User: The target is a Carnobacterium protein of the glyoxalase/bleomycin resistance/dioxygenase superfamily: MTVQLTTFLSMNGRAKEAISFYQEYLEAKVLFIKNYVELKEMDPTFEFIEAEANYIAHSVLEIGGGMLMVADEIMSANKKEIIGTNFSLCITGEVEEIKKMYAKLNTHPNVKIVIPLEPNIFGNAYGIVEDPFGITIQLVNEKQAKK

The starting design is a 94-residue minibinder: GESLFDKLLRLLRANRDEDSPEQREIIDELEAARRELEENGASDAEVFSALMEFVVRISLIFGKDFRPKLIDFLRENGLNEFVVFLDRYDRRKR

A model of the two together, with the target as the first chain:
């Protein structure tokens, strides 16, 4: 298969804050990041208004081997920011890593617990939070098929 | 195997303008960065991050006639997130 799917988060001025949050709470590694000032330093024909000087033009983050793009550009056709979408991120991992991540997320005043992280009858863990930027994140432990 | 830095260097050398000081300079910087990363035992993430910084500058210095070959390099090496950036950058910049 020659096509690939990659997630792009549009933060409309909050991308720098979001990247810092993902680094601290989701253990994201920043593989690349450029703001508008840095782009203009490389290319003087690049233009932006002063209020957007710290806007993130593009970033690439790695979370547990998956890739995530984060930037400030609004992607809607009419340039309207829409928060609270019909999609979610799903983070899966070993139960202790998922518990640690959930516990840290639960310390942030603007993280909303949608479904508390709880084991089901098979010993799995499942929870849902909404991050400070309106992104729904499912936290799921991976299942051991055989032991 | 051949590293991402070596593959990129080979691509740039094959497409360089011998009379461009800027192209010569970025190639020299890429070679120096590769040596430093190898000597310091850089992690795969550090190598990836460093490479991506060079890709932005290479795109600007080599210009749009080179861009299709740079995009092919990025796709062949699993760096599609950066292809997205370059396409959005070109669309925004008029």
């Amino acid at each position: 298969m020659t096509v690939q799917l990659t997630t792009f988060l549009s933060m409309n001025g909050r991308a720098k804050e979001a990247i810092s949050f993902y680094q601290e709470y989701l253990e994201a590694k920043v593989l690349f990041i450029k703001n508008y000032v840095e782009l203009k330093e490389m290319d003087p024909t690049f233009e932006f208004i002063e209020a957007e000087a710290n806007y993130i033009a593009h970033s690439v983050l790695e979370i547990g081997g998956g890739m995530l793009m984060v930037a400030d550009e609004i992607m809607s056709a009419n340039k309207k920011e829409i928060i609270g979408t019909n999609f979610s991120l799903c983070i899966t991992g070993e139960v202790e890593e998922i518990k640690k991540m959930y516990a840290k997320l639960n310390t942030h005043p603007n993280v909303k617990i949608v479904i508390p992280l709880e084991p089901n009858i098979f010993g799995n863990a499942y929870g849902i939070v909404e991050d400070p930027f309106g992104i729904t994140i499912q936290l799921v432990n991976e299942k051991q098929a055989k032991k | 195997g051949e590293s991402l830095f070596d593959k990129l260097l080979r691509l740039l050398r094959a497409n360089r303008d011998e009379d461009s000081p800027e192209q010569r300079e970025i190639i020299d910087e890429l070679e120096a960065a590769r040596r430093e990363l190898e000597e310091n035992g850089a992690s795969d993430a550090e190598v990836f991050s460093a490479l991506m910084e060079f890709v932005v500058r290479i795109s600007l210095i080599f210009g749009k006639d080179f861009r299709p070959k740079l995009i092919d390099f990025l796709r062949e090496n699993g760096l599609n997130e950066f292809v997205v950036f370059l396409d959005r950058y070109d669309r925004r910049k008029r």

Where does it sit?

Expert: Every structure and binding effect here is predicted, not measured. Binder helix 3 lies against target Leu31, Phe32, Lys34, Met42 and Asp43. Helix 5 crosses the target's strands around His58 and Met69, reaching loop residues Phe46 and Glu73.

User: Binder Met52 touches target Phe32, while Arg92 meets target Tyr36, Phe46 and the Glu47 backbone. Say we introduce Met52Arg and Arg92Pro. Gain, loss, or no real change in predicted binding?

Expert: A large loss. No reliable bound arrangement emerges. Arginine may put charge against a hydrophobic surface, and proline may disrupt helix 5, but their effects cannot be separated.

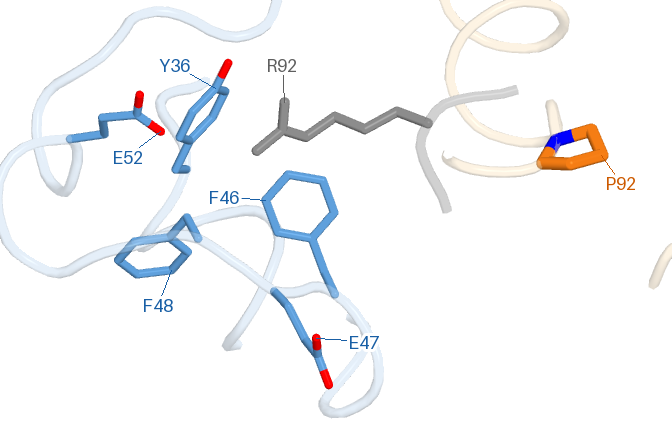
Arg92Pro, overlaid on the earlier pose, is shown with the old side chain gray, the new one orange, and target Tyr36, Phe46, Glu47 and Phe48 blue. Each close-up shows one of several predicted models, with close polar atoms joined by dashes; the description keeps to bonds found in a majority of the models.

User: Binder Ser49 touches target Leu31 and hydrogen-bonds to its backbone. True or false: against the incumbent, our best design so far, Ser49Gly changes predicted binding very little.

Expert: True, so serine stays. Glycine only grazes Leu31, and binder Phe85 loses contact with target Phe32. The serine's hydrogen bond seems dispensable.

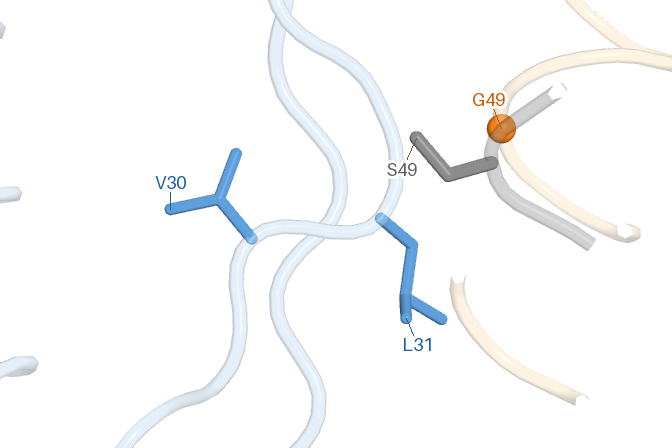
Ser49Gly is shown beside target Val30 and Leu31.

User: Binder Ala50 has no consistent target contact, and Met52 rests on target Phe32. How does the Ala50Ser, Met52Glu variant stack up against the incumbent?

Expert: Far behind in predicted binding, with no dependable placement on the target. Both variants that put a charge at position 52 fare badly, suggesting Phe32 needs a nonpolar neighbor, though each includes another change.

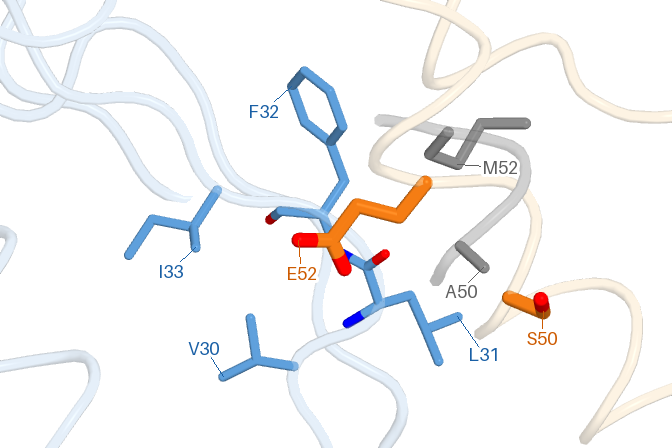
Met52Glu and Ala50Ser appear with target Val30, Leu31, Phe32 and Ile33.

User: Binder Val56, in helix 3, touches target Phe32 and Met42. Suppose we make Val56Phe. Gain, loss, or no real change?

Expert: A predicted gain, making this the incumbent. Phe56 keeps Met42 and trades Phe32 for target Leu39. The larger ring probably fills space against the hydrophobic face of the target's helix that valine cannot reach.

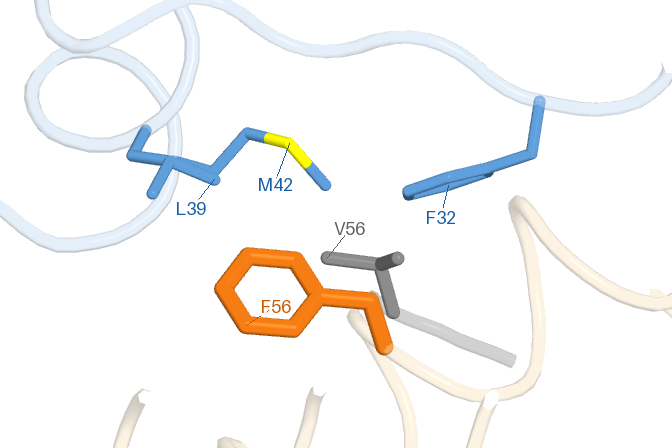
Val56Phe is drawn among target Phe32, Leu39 and Met42.

User: Binder Tyr89, in helix 5, lies against target Leu39, Asp43 and Phe46, hydrogen-bonding to Asp43. True or false: Tyr89Ile makes little difference against the incumbent.

Expert: False; predicted binding deteriorates. Isoleucine touches target Leu39, Met42 and Asp43 but gives up Phe46 and the hydrogen bond. Binder Arg92 also loses its bond to the target's Glu47 backbone. Tyrosine likely suits this mixed surface by offering both a ring and a hydroxyl.

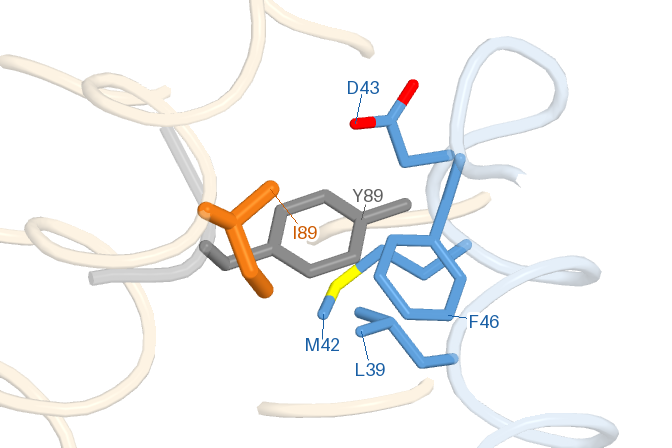
Tyr89Ile is shown with target Leu39, Met42, Asp43 and Phe46.

User: Binder Met52 and Phe85 both touch target Phe32, and Phe85 also meets target Leu39 and His58. How does Met52Leu with Phe85Leu compare with the incumbent?

Expert: Far behind, by prediction. Both leucines reach Phe32 and Leu85 retains His58, but its Leu39 contact disappears. Leucine may be too small to span this patch, although the change at 52 could contribute.

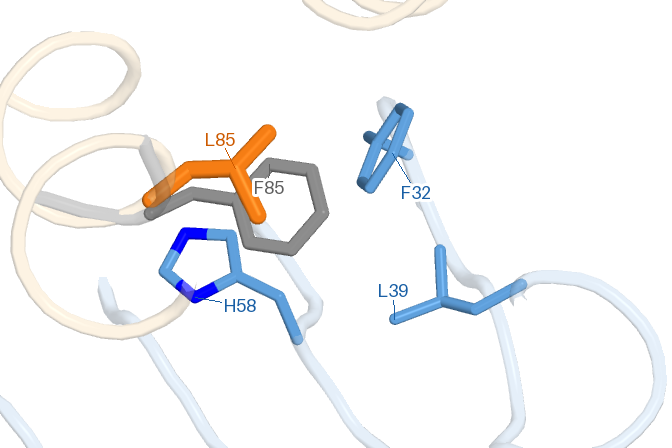
Phe85Leu appears beside target Phe32, Leu39 and His58.

User: Binder Phe48 rests on target Leu31, and binder Asn80 on target Gln4. Say we engineer in Phe48Tyr and Asn80His. Gain, loss, or no real change?

Expert: A computed gain, and both join Phe56 in the incumbent. Tyr48 brushes target Leu31 and Met67, while His80 stays against Gln4. These contacts do not explain the improvement or show which change is responsible.

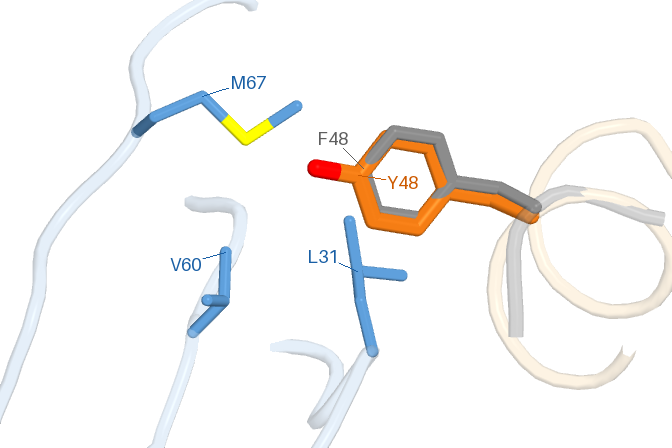
Phe48Tyr is drawn with target Leu31, Val60 and Met67.

User: Binder Glu53 forms a salt bridge with target Lys34, and Tyr89 engages target Leu39, Phe46 and Asp43. True or false: Glu53Asp with Tyr89Ile leaves binding close to the incumbent's.

Expert: False; predicted binding deteriorates sharply. Asp53 keeps the bridge and adds target Met42, while Ile89 retains Leu39 and Phe46 without bonding to Asp43. Binder Ser49 loses its bond to target Leu31, and binder Leu60 leaves Met42. Tyr89Ile is the likelier cause, since it is unfavorable alone.

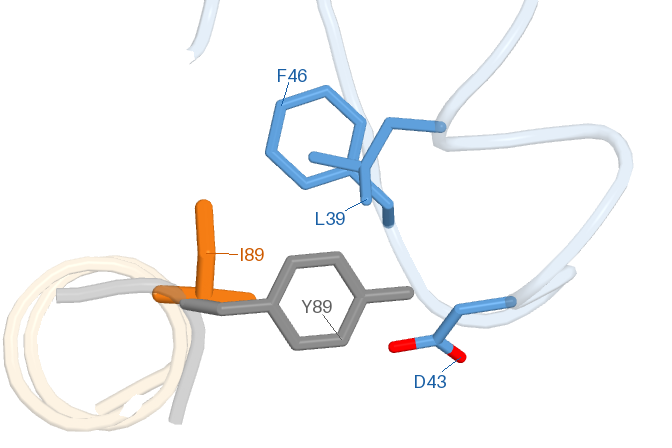
Tyr89Ile appears with target Leu39, Asp43 and Phe46.

User: Binder Glu53 pairs with target Lys34, and binder Arg57 lies on target Met42. How does the Glu53Asp, Arg57Leu variant stack up?

Expert: Ahead in predicted binding, so the incumbent takes both changes. Asp53 holds the salt bridge, and both new residues touch Met42, although the same Ser49 and Leu60 contacts disappear again. Leucine plausibly suits the nonpolar methionine better than arginine does, but neither change is tested alone.

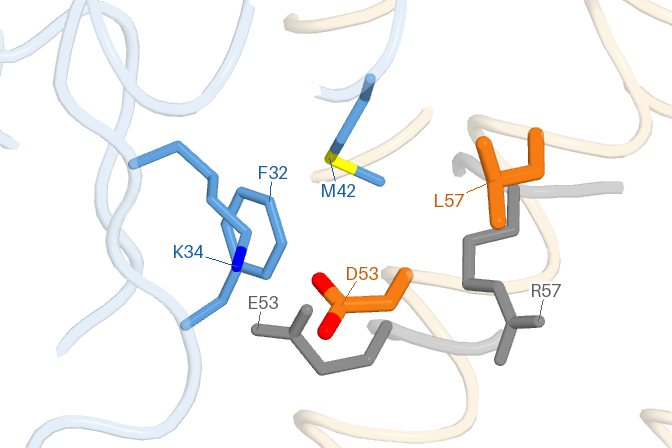
Glu53Asp and Arg57Leu are shown with target Phe32, Lys34 and Met42.

User: Binder Arg92 lies against target Tyr36 and Phe46, hydrogen-bonding to Tyr36 and the Glu47 backbone. Suppose we make Arg92Ile. Gain, loss, or no real change?

Expert: No real change is predicted, and arginine stays. Ile92 keeps only Phe46. Elsewhere, binder Ser49 gains a backbone bond with target Leu31, and binder Tyr89 settles against target Asp43. Either these compensate, or arginine's hydrogen bonds add little.

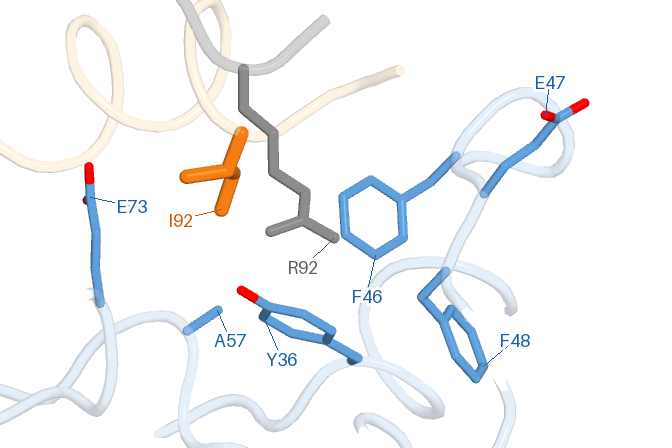
Arg92Ile is drawn with target residues including Tyr36, Phe46 and Glu47.

User: Binder Tyr89 still touches target Leu39 and Phe46 and bonds to Asp43. True or false: Tyr89Met hardly alters binding relative to the incumbent.

Expert: False; modelled binding weakens. Methionine retains only Leu39. Binder Arg92 also loses its bond to target Tyr36, and binder Lys93 lets go of target Thr45. Since isoleucine and methionine both fall short, hydrophobicity alone seems insufficient here.

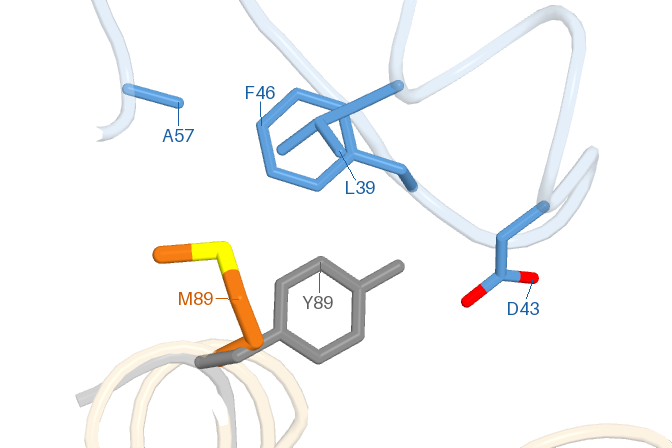
Tyr89Met appears among target Leu39, Asp43, Phe46 and Ala57.

User: Binder Leu60 touches target Asp43, and Arg92 engages target Tyr36, Phe46 and Glu47. How does Leu60His with Arg92Tyr fare against the incumbent?

Expert: Far behind in the predictions. His60 stays on Asp43, but Tyr92 switches to target Glu73, hydrogen-bonding there, and binder Lys93 no longer rests against target Thr45. Leaving Phe46, which the tolerated isoleucine keeps, may matter, as may the histidine.

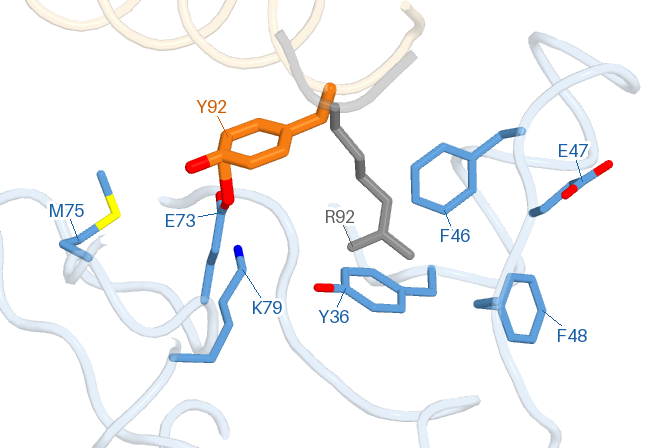
Arg92Tyr is shown with target residues including Tyr36, Phe46, Glu47 and Glu73.

User: Binder Asp53 meets target Lys34 and Met42. Binder Arg88 touches target Phe8, forms a salt bridge with Glu73, and hydrogen-bonds to His58 and the Ala57 backbone. Say we introduce Asp53Asn and Arg88Asn. Gain, loss, or no real change?

Expert: A large predicted loss. Asn53 only hydrogen-bonds to Lys34, and Asn88 scarcely reaches Phe8. New contacts elsewhere, including a salt bridge from binder Arg92 to target Glu52, do not make up for it. Losing both original charge pairs and Arg88's hydrogen bonds is the probable cause, in unknown proportions.

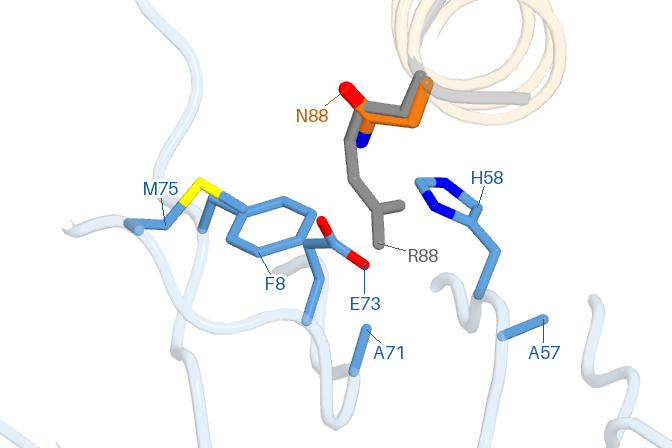
Arg88Asn is drawn with target residues including Phe8, Ala57, His58 and Glu73.

User: Binder Glu81 lies on target Val60, Met67 and Met69, its backbone bonding to His58. Binder Lys93 pairs with target Asp43 and bonds to Thr45. True or false: Glu81Phe with Lys93Arg changes the incumbent's binding very little.

Expert: False; computed binding falls steeply. Phe81 keeps those contacts and adds target Thr6, and binder His80 gains a bond to target Gln4, but Arg93 only skims Asp43. The lysine's lost interactions may be responsible, or the ring may fit poorly despite its hydrophobic surroundings.

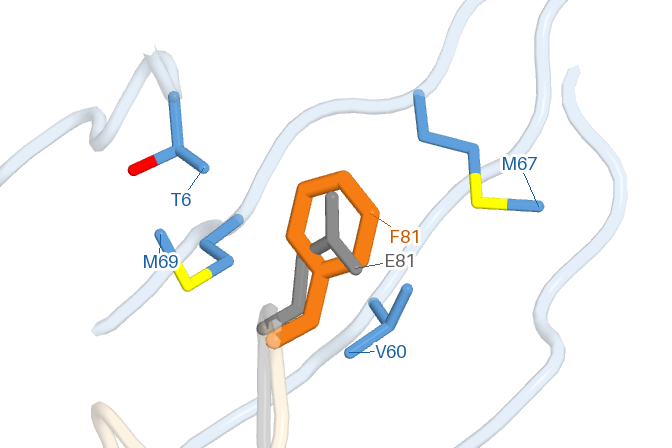
Glu81Phe appears beside target Thr6, Val60, Met67 and Met69.

User: Binder Phe56 covers target Leu39, Met42 and Asp43, while Lys93 holds target Asp43 and Thr45. Where does the Phe56Gly, Lys93Met variant stand against the incumbent?

Expert: Far behind on expected binding. Gly56 makes no lasting contact, and Met93 touches target Thr45 and Phe46 without a salt bridge. Binder Val84 picks up target His58. Removing the ring probably leaves a gap, consistent with the Val56Phe result, though the lost charge may also count.

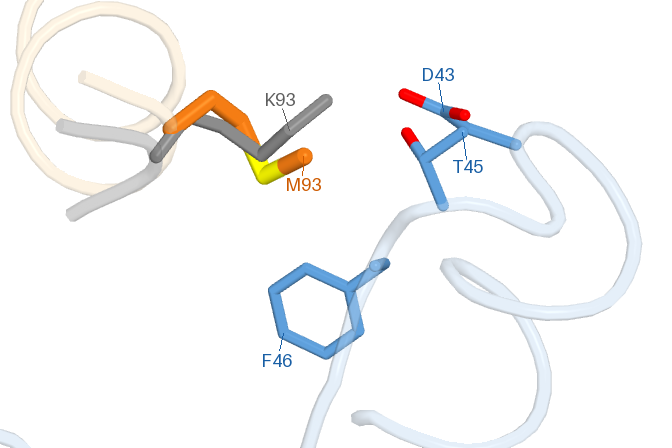
Lys93Met is shown beside target Asp43, Thr45 and Phe46.

User: Binder Met52 touches target Phe32, and Phe85 spans target Phe32, Leu39 and His58. Suppose we make Met52Phe and Phe85Leu. Gain, loss, or no real change?

Expert: A large modelled loss. Phe52 stays on Phe32, but Leu85 retains only His58. Binder Phe82 also leaves Phe32, and binder Lys93 loses its packing against target Thr45. Both variants containing Phe85Leu do badly, which suggests the ring matters, but both also alter Met52.

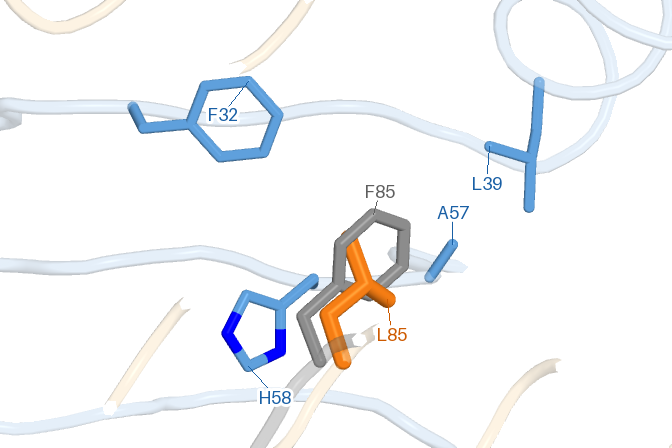
Phe85Leu is drawn among target Phe32, Leu39, Ala57 and His58.

User: Binder Ala45 grazes target Val30 and Leu31, and Glu81 meets target His58, Val60, Met67 and Met69. True or false: Ala45Gly with Glu81Ala stays about level with the incumbent.

Expert: False; predicted binding worsens. Gly45 has no stable contact, and Ala81 keeps its backbone bond, Val60 and Met69 but misses Met67. Binder Tyr89 adds packing against target Asp43. Alanine's shorter reach, or glycine loosening helix 3, could explain the decline.

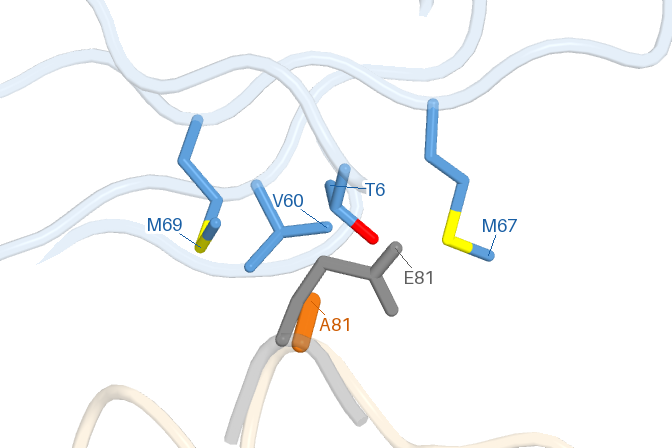
Glu81Ala appears with target Thr6, Val60, Met67 and Met69.

User: Which design comes out best overall?

Expert: The one carrying Phe48Tyr, Glu53Asp, Val56Phe, Arg57Leu and Asn80His: GESLFDKLLRLLRANRDEDSPEQREIIDELEAARRELEENGASDAEVYSALMDFVFLISLIFGKDFRPKLIDFLRENGLHEFVVFLDRYDRRKR

Its predicted binding is far better than the starting design's, and its interface is modelled with confidence.

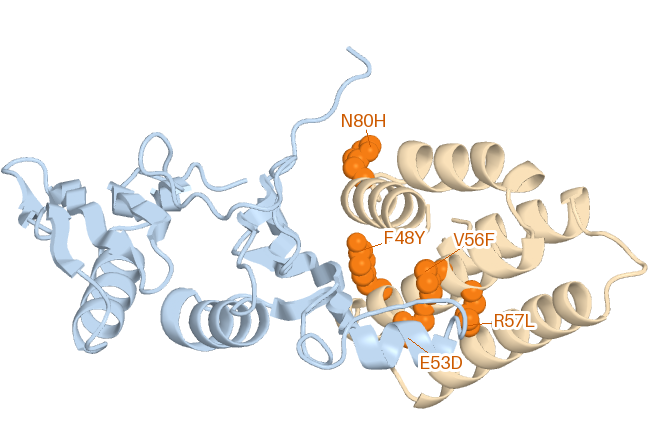
The final complex shows the target in pale blue and the binder in pale orange, with side chains that differ from the start as orange spheres.

User: What does this target want from a binder?

Expert: On binder helix 3, the predictions favor hydrophobic cover for target Phe32, Leu39 and Met42. The binder's Phe56 is the one gain shown in isolation, and it sits alongside Met52, Leu57 and an acidic residue at 53 facing target Lys34. Binder Tyr48 and His80 are favored as a pair.

On helix 5, they favor Tyr89, with its ring on target Leu39 and Phe46 and its hydroxyl at Asp43. Paired changes suggest also keeping the binder's aromatic Phe85, its long Glu81, and basic Arg88 and Lys93 opposite target Glu73 and Asp43, respectively.

Binder position 49 tolerates glycine, and 92 tolerates isoleucine. The predictions argue against isoleucine or methionine at 89 and, less directly, against charge at 52, proline or tyrosine at 92, and smaller side chains at 56, 85 or 88.